Editing a nanobody against an archaeal cobalt chelatase

The target was a cobalt chelatase from Archaea, possibly a single domain of it: MKDIDSLASMYVCDSCCCGNTEKGHKEVPVNKLKIAWKKEKLDKKVNLIISNCLGYCSLHNVTMLKNGSKKTWIGKLNSREHFEAVITWAHSVAEFGNKAKLPNILVPHLFLPSDI

The starting nanobody, numbered sequentially along its chain, was: QVQLVESGGGSVQAGGSLRLSCAASGNVSSLVNMGWFRQGPGKEREGVASIVVYNGLTYYTDSVKGRFTISQDNAKNTIYLQMNSLKPEDTAMYFCAGQREYYDLELEEEDAHYWGRGTQVTVSS

Co-folded model of the target and the binder:
């Protein structure tokens, strides 16, 4: 169904400034995310894209949801609970599309690229 | 429950300024996003500006960019709308709205969980 519904894509940074424990950044749980995507049947509804760098290095662990023309950016992800919330967010995207709820724990992590 | 109370409306000549306030009371910690809507004579209610309570990110509809500024004072649980360079087409009842769930930076009328009763702004030519 790739052409009927352009799937939303969730970009997760895992290199550059992301996951850099030498700078005190939280390790990005790439394998856990990939396992969760497949096990929870997200892989047919929301693309998971692991990227080397998404920019915005001052915000370190960055994730961006692209849904159509809309991009939603979160940064400074620094706990297991934040990455678990990314999975919850992906489920909401899979079920509700453009009416997906951003989990409240992630709302403080929103940023606009234009403000950086 | 959250109560929203607007103030600061009034009449002003074109080119003038007004500052609206919206004070939130009750379970204010549940609010994640707040904003302003307006309804002009014979028009549907439309979004004007919004702000993310936690971190201060803002959105403005195109017709007010550069003229209006939304801001917040979290110690007073209050948001403001500074309206500069007012035009007759800005005449409307202005409503404060709040959400307890975040969907998008642009606040949609159907997604607001709380509403104030509105404050009238009249801009004469």
């Amino acid at each position: 169904m790739k052409d009927i519904d352009s799937l939303a894509s969730m970009y997760v940074c895992d290199s550059c400034c992301c996951g850099n424990t030498e700078k005190g950044h939280k390790e990005v749980p790439v394998n856990k995310l990939k396992i969760a995507w497949k096990k929870e049947k997200l892989d047919k509804k929301v693309n998971l894209i692991i990227s080397n760098c998404l920019g915005y290095c001052s915000l370190h662990n960055v994730t961006m949801l692209k849904n159509g023309s809309k991009k939603t950016w979160i940064g400074k992800l620094n706990s297991r609970e934040h990455f678990e919330a990314v999975i919850t967010w992906a489920h909401s995207v899979a079920e509700f599309g453009n009416k997906a709820k951003l989990p409240n724990i992630l709302v403080p992590h929103l940023f606009l690229p234009s403000d950086i | 429950q959250v109560q929203l109370v607007e103030s600061g409306g009034g009449s002003v000549q074109a080119g003038g300024s007004l500052r609206l306030s919206c004070a939130a009371s009750g379970n204010v910690s549940s609010l994640v996003n707040m904003g302003w809507f307006r309804q002009g004579p014979g028009k549907e209610r439309e979004g004007v500006a919004s702000i993310v309570v936690y971190n201060g990110l803002t959105y403005y509809t195109d017709s007010v960019k550069g003229r209006f500024t939304i801001s917040q004072d979290n110690a007073k649980n209050t948001i403001y709308l500074q309206m500069n360079s007012l035009k007759p087409e800005d005449t409307a009842m202005y409503f404060c709205a709040g959400q307890r769930e975040y969907y998008d930076l642009e606040l949609e009328e159907e997604d607001a969980h709380y509403w104030g009763r509105g404050t009238q702004v009249t801009v004469s030519s």

All structures and binding effects described here were computed, and none was measured.

In trial 1, p.Tyr54Ser in the nanobody's CDR2 made the modelled interaction stronger. The tyrosine had rested against target Val107 and Pro108, whereas serine touched only Pro108. The contacts did not explain the gain, although a bulky ring may have fitted awkwardly beside this part of the target. The variant became the reference, the best design so far and the basis for further edits.

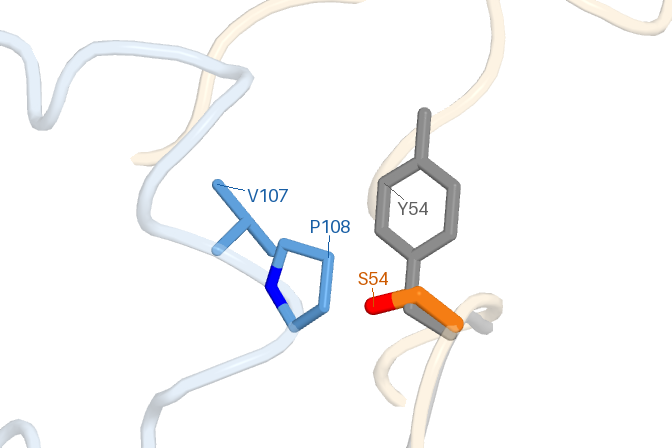
The p.Tyr54Ser edit is shown beside target Val107 and Pro108, with the old side chain in gray, the new one in orange and target residues in blue. The close-ups each come from a single predicted structure, whose polar contacts are dashed; some don't hold up in repeat predictions, and the text doesn't count them.

Trial 2 combined p.Asp104Lys and p.Leu105Pro in CDR3, and the modelled interaction became weaker. Binder Asp104 had formed a salt bridge with target Lys70, and binder Leu105 had lain against target Leu112. Neither replacement kept a steady contact, and binder Tyr102 lost touch with target Val107. Lysine may have been repelled by Lys70, or proline may have distorted the loop. The reference was retained.

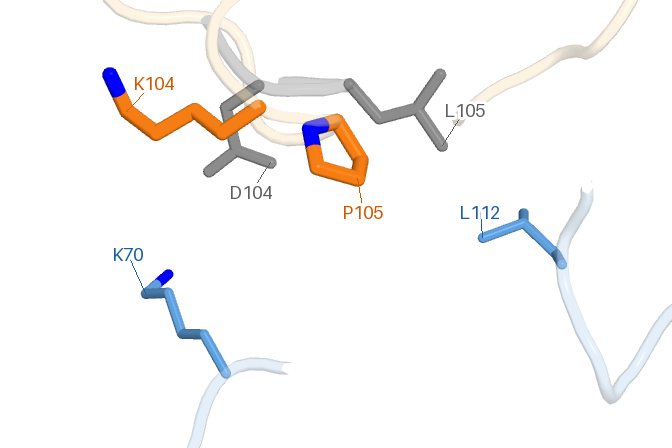
The edits p.Asp104Lys and p.Leu105Pro are shown with target Lys70 and Leu112.

The edit in trial 3, p.Asn55Tyr in CDR2, was predicted to be severely damaging and was discarded. Asparagine had hydrogen-bonded to the backbone of target Leu110, but with tyrosine the nanobody could not be placed reliably on the target. A short amide suits an exposed stretch of backbone, and the much larger ring probably could not take over that role.

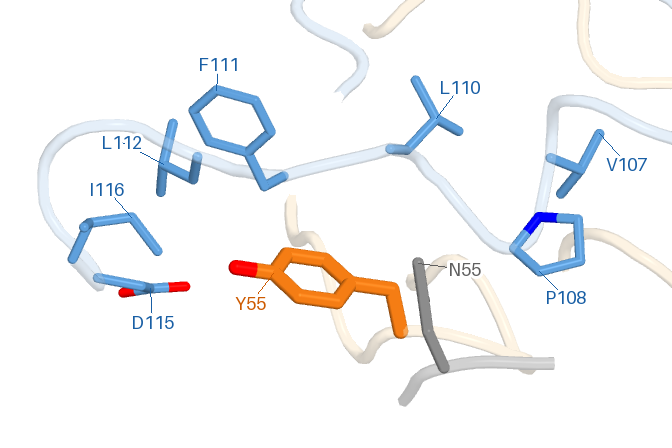
The p.Asn55Tyr edit is shown with nearby target residues, including Val107, Pro108 and Leu110.

With p.Tyr102Val and p.Asp104Ile in trial 4, the modelled interaction weakened greatly. Binder Tyr102 had nestled against target Leu102, Val107 and Leu110. Valine preserved the main-chain hydrogen bond with Leu102, but its side chain reached only Val107. Isoleucine merely grazed target Lys70, which paired with binder Glu108 instead, and binder Ser54 left target Pro108. Lost hydrophobic contact and the lost aspartate could each have contributed, and neither edit was kept.

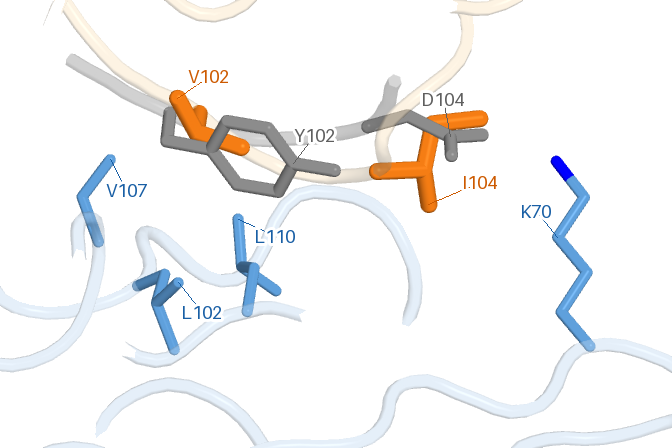
The edits p.Tyr102Val and p.Asp104Ile are shown with target Lys70, Leu102, Val107 and Leu110.

Trial 5 introduced p.Asn55Val, p.Glu101Arg, p.Tyr103Ile and p.Glu110Asp, a set predicted to be highly damaging. In the reference, binder Asn55 bonded to the target backbone, Glu101 touched target Lys101, Tyr103 lay against target Ala100 and Lys101, and Glu110 paired with target Lys99. The variant had no dependable binding arrangement and was dropped. Valine has no side-chain hydrogen-bonding group, and arginine brought positive charge near a lysine, but no single cause could be established.

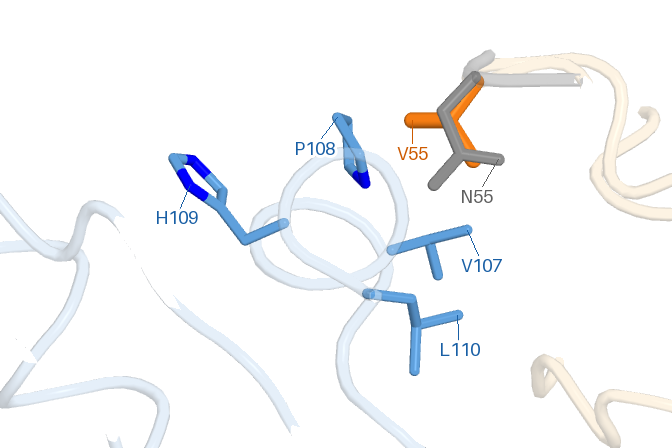
The p.Asn55Val edit is shown near target Val107, Pro108, His109 and Leu110, with the variant laid onto the reference pose.

In trial 6, p.Leu57Phe, p.Tyr102Arg, p.Tyr103Arg and p.Glu110Tyr left the modelled interaction much weaker. Binder Leu57 had met target Leu110, Phe111 and Leu112, while the two tyrosines had covered the neighboring surface and binder Glu110 had paired with target Lys99. No trustworthy complex emerged. Adding arginines and removing an acid plausibly suited this hydrophobic, lysine-bordered surface poorly. The reference stood.

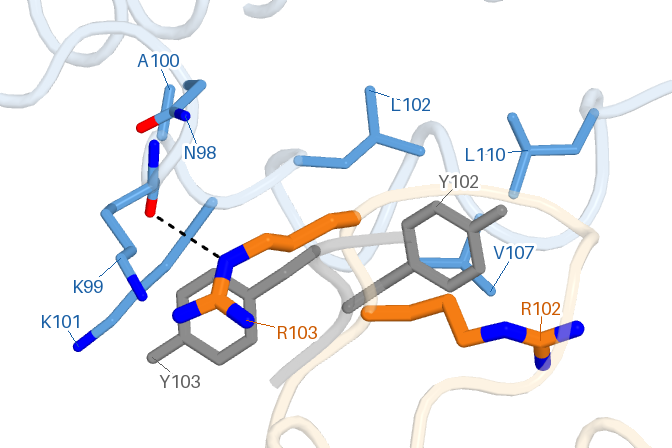
The edits p.Tyr102Arg and p.Tyr103Arg are shown with target residues including Lys99, Lys101, Leu102 and Val107.

The pair in trial 7, p.Asp104Tyr and p.Leu105Ile, was predicted to be tolerated, with no clear change. Tyrosine gave up the salt bridge but lay against target Lys70 and Asn98 and hydrogen-bonded to target Asn67. Isoleucine only brushed target Leu112, and binder Tyr102 lost its contact with target Val107. The new contacts may have offset the losses, suggesting that the salt bridge was replaceable. The edits were not carried forward.

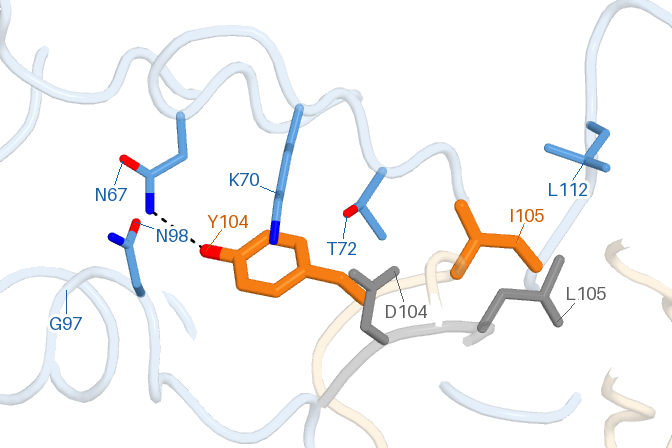
The edits p.Asp104Tyr and p.Leu105Ile are shown with target residues including Asn67, Lys70, Asn98 and Leu112.

Trial 8 brought p.Glu101Ser, p.Glu108Phe, p.Ala112Val and p.His113Asp into CDR3, and together they were predicted to be advantageous. Serine touched target Lys101 as glutamate had. Binder position 108, previously without a steady contact, now skimmed target Lys99, while binder positions 112 and 113 still made no lasting contact. These small differences did not account for the gain. An effect on loop shape was possible, but no edit could be credited individually. All four entered the reference.

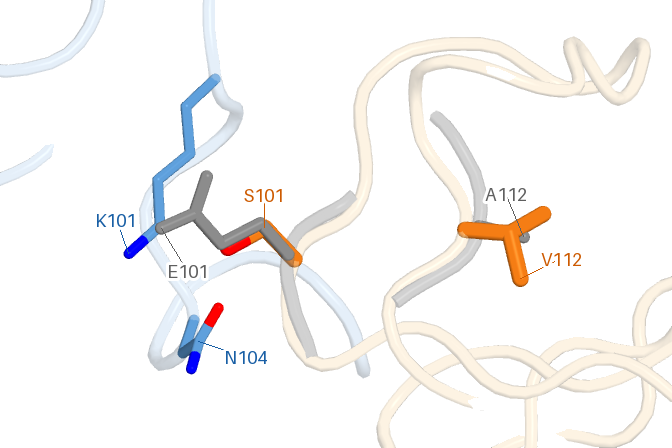
The edits p.Glu101Ser and p.Ala112Val are shown with target Lys101 and Asn104.

The modelled interaction became far weaker in trial 9, which combined p.Leu57Ile, p.Tyr102Arg, p.Phe108Ile and p.Glu110Gly. Binder Leu57 had touched target Leu112, Tyr102 had occupied the hydrophobic patch around target Val107, and Phe108 and Glu110 had met target Lys99. The variant's position on the target was uncertain, and it was rejected. As in trial 6, arginine replaced Tyr102 and the acid at binder position 110 disappeared, making these likely but unproven causes.

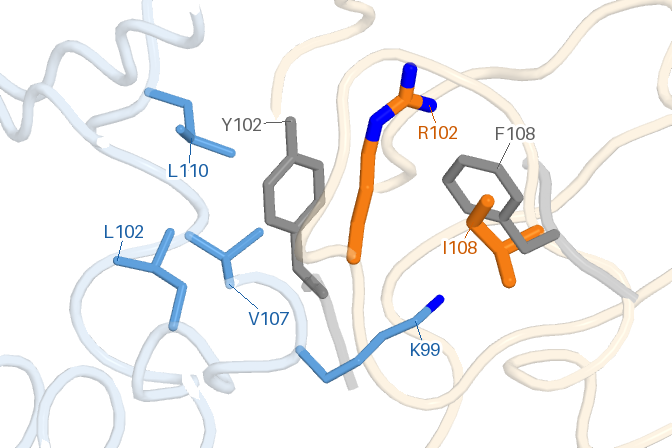
The edits p.Tyr102Arg and p.Phe108Ile are shown with target Lys99, Leu102, Val107 and Leu110, with the variant laid onto the reference pose.

Trial 10 tested p.Leu105Ile alone, and the modelled interaction was essentially unchanged. Leucine had touched target Leu112, whereas isoleucine, which branches closer to the backbone, made no persistent contact. That contact therefore appeared to contribute little. The reference kept its leucine.

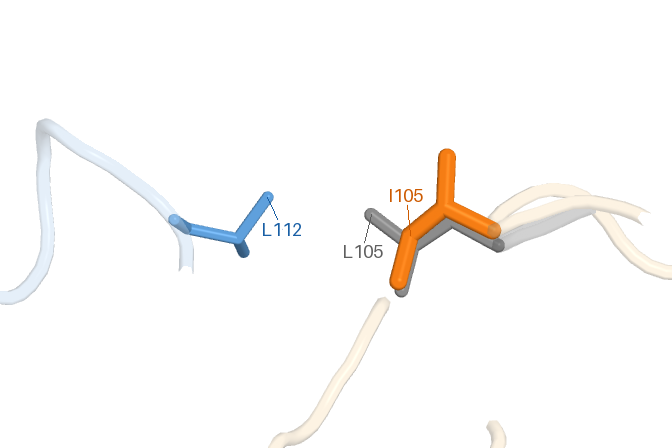
The p.Leu105Ile edit is shown beside target Leu112.

In trial 11, p.Val53Lys in CDR2 and p.Leu107Ile in CDR3 were predicted to be tolerated, without benefit. Neither position made steady contact with the target before or after. Elsewhere, binder Val32 came against target Val107, and binder Asn55 gained a hydrogen bond to that residue's backbone. Despite these additions, the variant did not displace the reference.

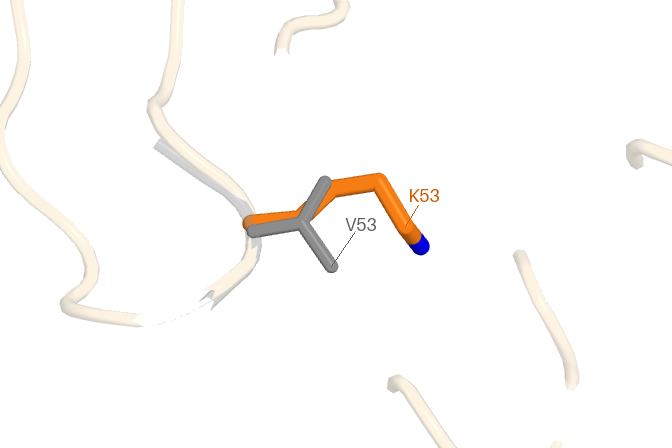
The p.Val53Lys edit is shown, with no target residue close enough to be drawn.

Trial 12 paired p.Asn33Glu in CDR1 with p.Val53Lys, and the modelled interaction grew stronger. Both positions again lacked steady target contacts, old or new. Binder Asn55 gained the hydrogen bond to the backbone of target Val107, but that bond had also appeared in trial 11, so it could not alone explain the gain. The opposite charges may have helped organize the nanobody's loops, although p.Asn33Glu was never tested separately. Both edits joined the reference.

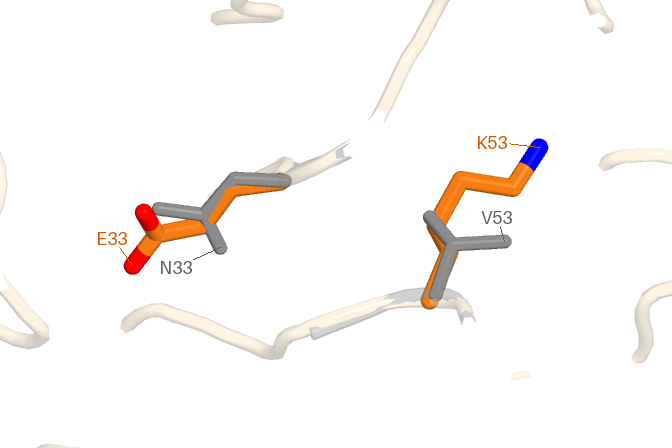
The edits p.Asn33Glu and p.Val53Lys are shown, with no target residue close enough to be drawn.

In trial 13, p.Leu105Tyr was predicted to be damaging. Tyrosine did not maintain leucine's contact with target Leu112, and target Val107 lost both its hydrogen bond from binder Asn55 and its contact with binder Tyr102. Because isoleucine had also left Leu112 without a predicted penalty, the larger ring probably did its harm by disturbing the neighboring interface. The edit was set aside.

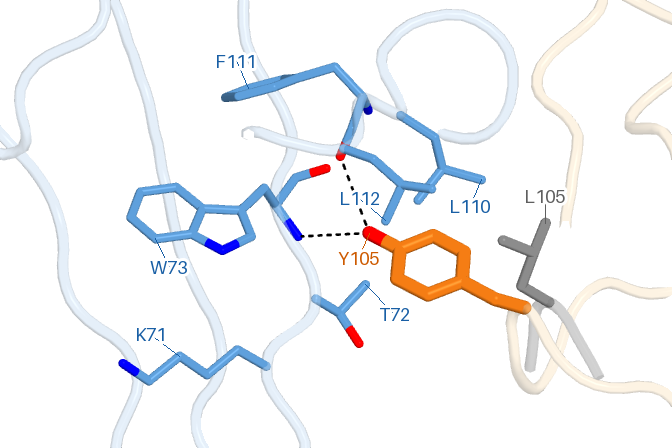
The p.Leu105Tyr edit is shown with target residues including Trp73, Leu110, Phe111 and Leu112.

On its own, p.Tyr102Val made the modelled interaction much weaker in trial 14. Valine kept the main-chain hydrogen bond with target Leu102 and still touched Leu102 and Val107, but no longer reached target Leu110. Hydrogen bonds from binder Asn55 to target Val107 and from binder Arg100 to target Asn104 also vanished. The ring thus seemed to fill the hydrophobic patch and steady the surrounding contacts, and its loss may have explained much of trial 4. Tyrosine was retained.

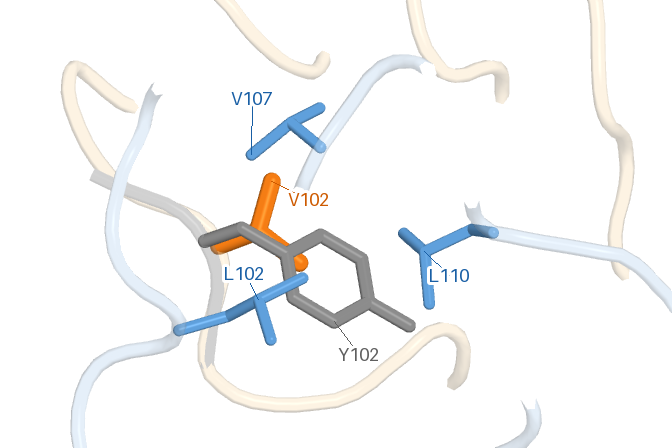
The p.Tyr102Val edit is shown with target Leu102, Val107 and Leu110.

Trial 15 combined p.Val52Phe, p.Ser54Thr, p.Leu57Val and p.Tyr102Trp, which were predicted to be strongly damaging. Binder Val52 had lightly touched target Val107, Ser54 had met target Pro108, and Leu57 and Tyr102 had covered the adjoining hydrophobic surface. No reliable placement was found for the variant. Two larger rings may have crowded Val107 while valine shortened the reach toward Leu112, but these effects could not be separated. The reference remained unchanged.

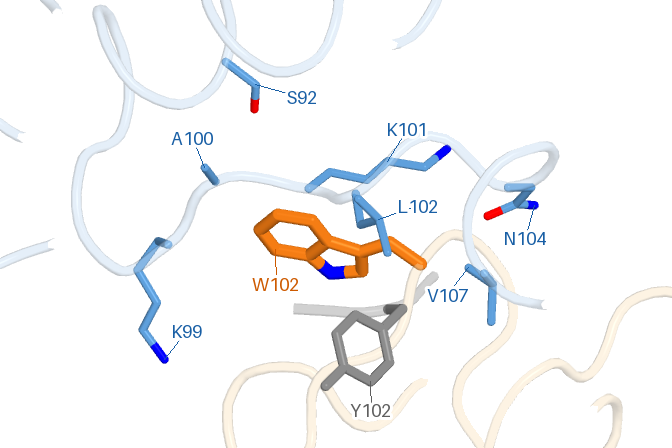
The p.Tyr102Trp edit is shown with target residues including Lys101, Leu102 and Val107, with the variant laid onto the reference pose.

The best design overall came from trial 12 and carried p.Asn33Glu, p.Val53Lys, p.Tyr54Ser, p.Glu101Ser, p.Glu108Phe, p.Ala112Val and p.His113Asp. Its interface was modelled with confidence, and its predicted interaction was far stronger than that of the starting nanobody.

Its sequence was: QVQLVESGGGSVQAGGSLRLSCAASGNVSSLVEMGWFRQGPGKEREGVASIVKSNGLTYYTDSVKGRFTISQDNAKNTIYLQMNSLKPEDTAMYFCAGQRSYYDLELFEEDVDYWGRGTQVTVSS

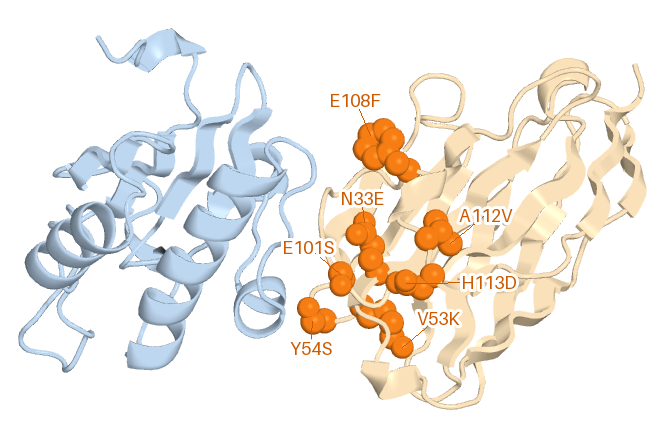
The whole final complex is shown with the target in pale blue, the binder in pale orange and the side chains that differ from the start as orange spheres.

For this target, the predictions favored two binder residues most clearly: Tyr102, covering target Leu102, Val107 and Leu110, and Asn55, hydrogen-bonding to the backbone of target Val107 and Leu110. They also preferred a small serine to tyrosine at binder position 54, beside target Pro108. Binder Leu57 supplied hydrophobic contact with target Leu110 to Leu112, Tyr103 lay against target Ala100 and Lys101, and Glu110 and Asp111 paired with target Lys99, although none of these was tested alone. Binder position 104 accepted aspartate or, alongside Ile105, tyrosine near target Lys70, and position 105 suited leucine or isoleucine. The predictions argued against shrinking binder Tyr102, against tyrosine at binder positions 55 and 105 and, less directly, against positive charge facing the target's lysines.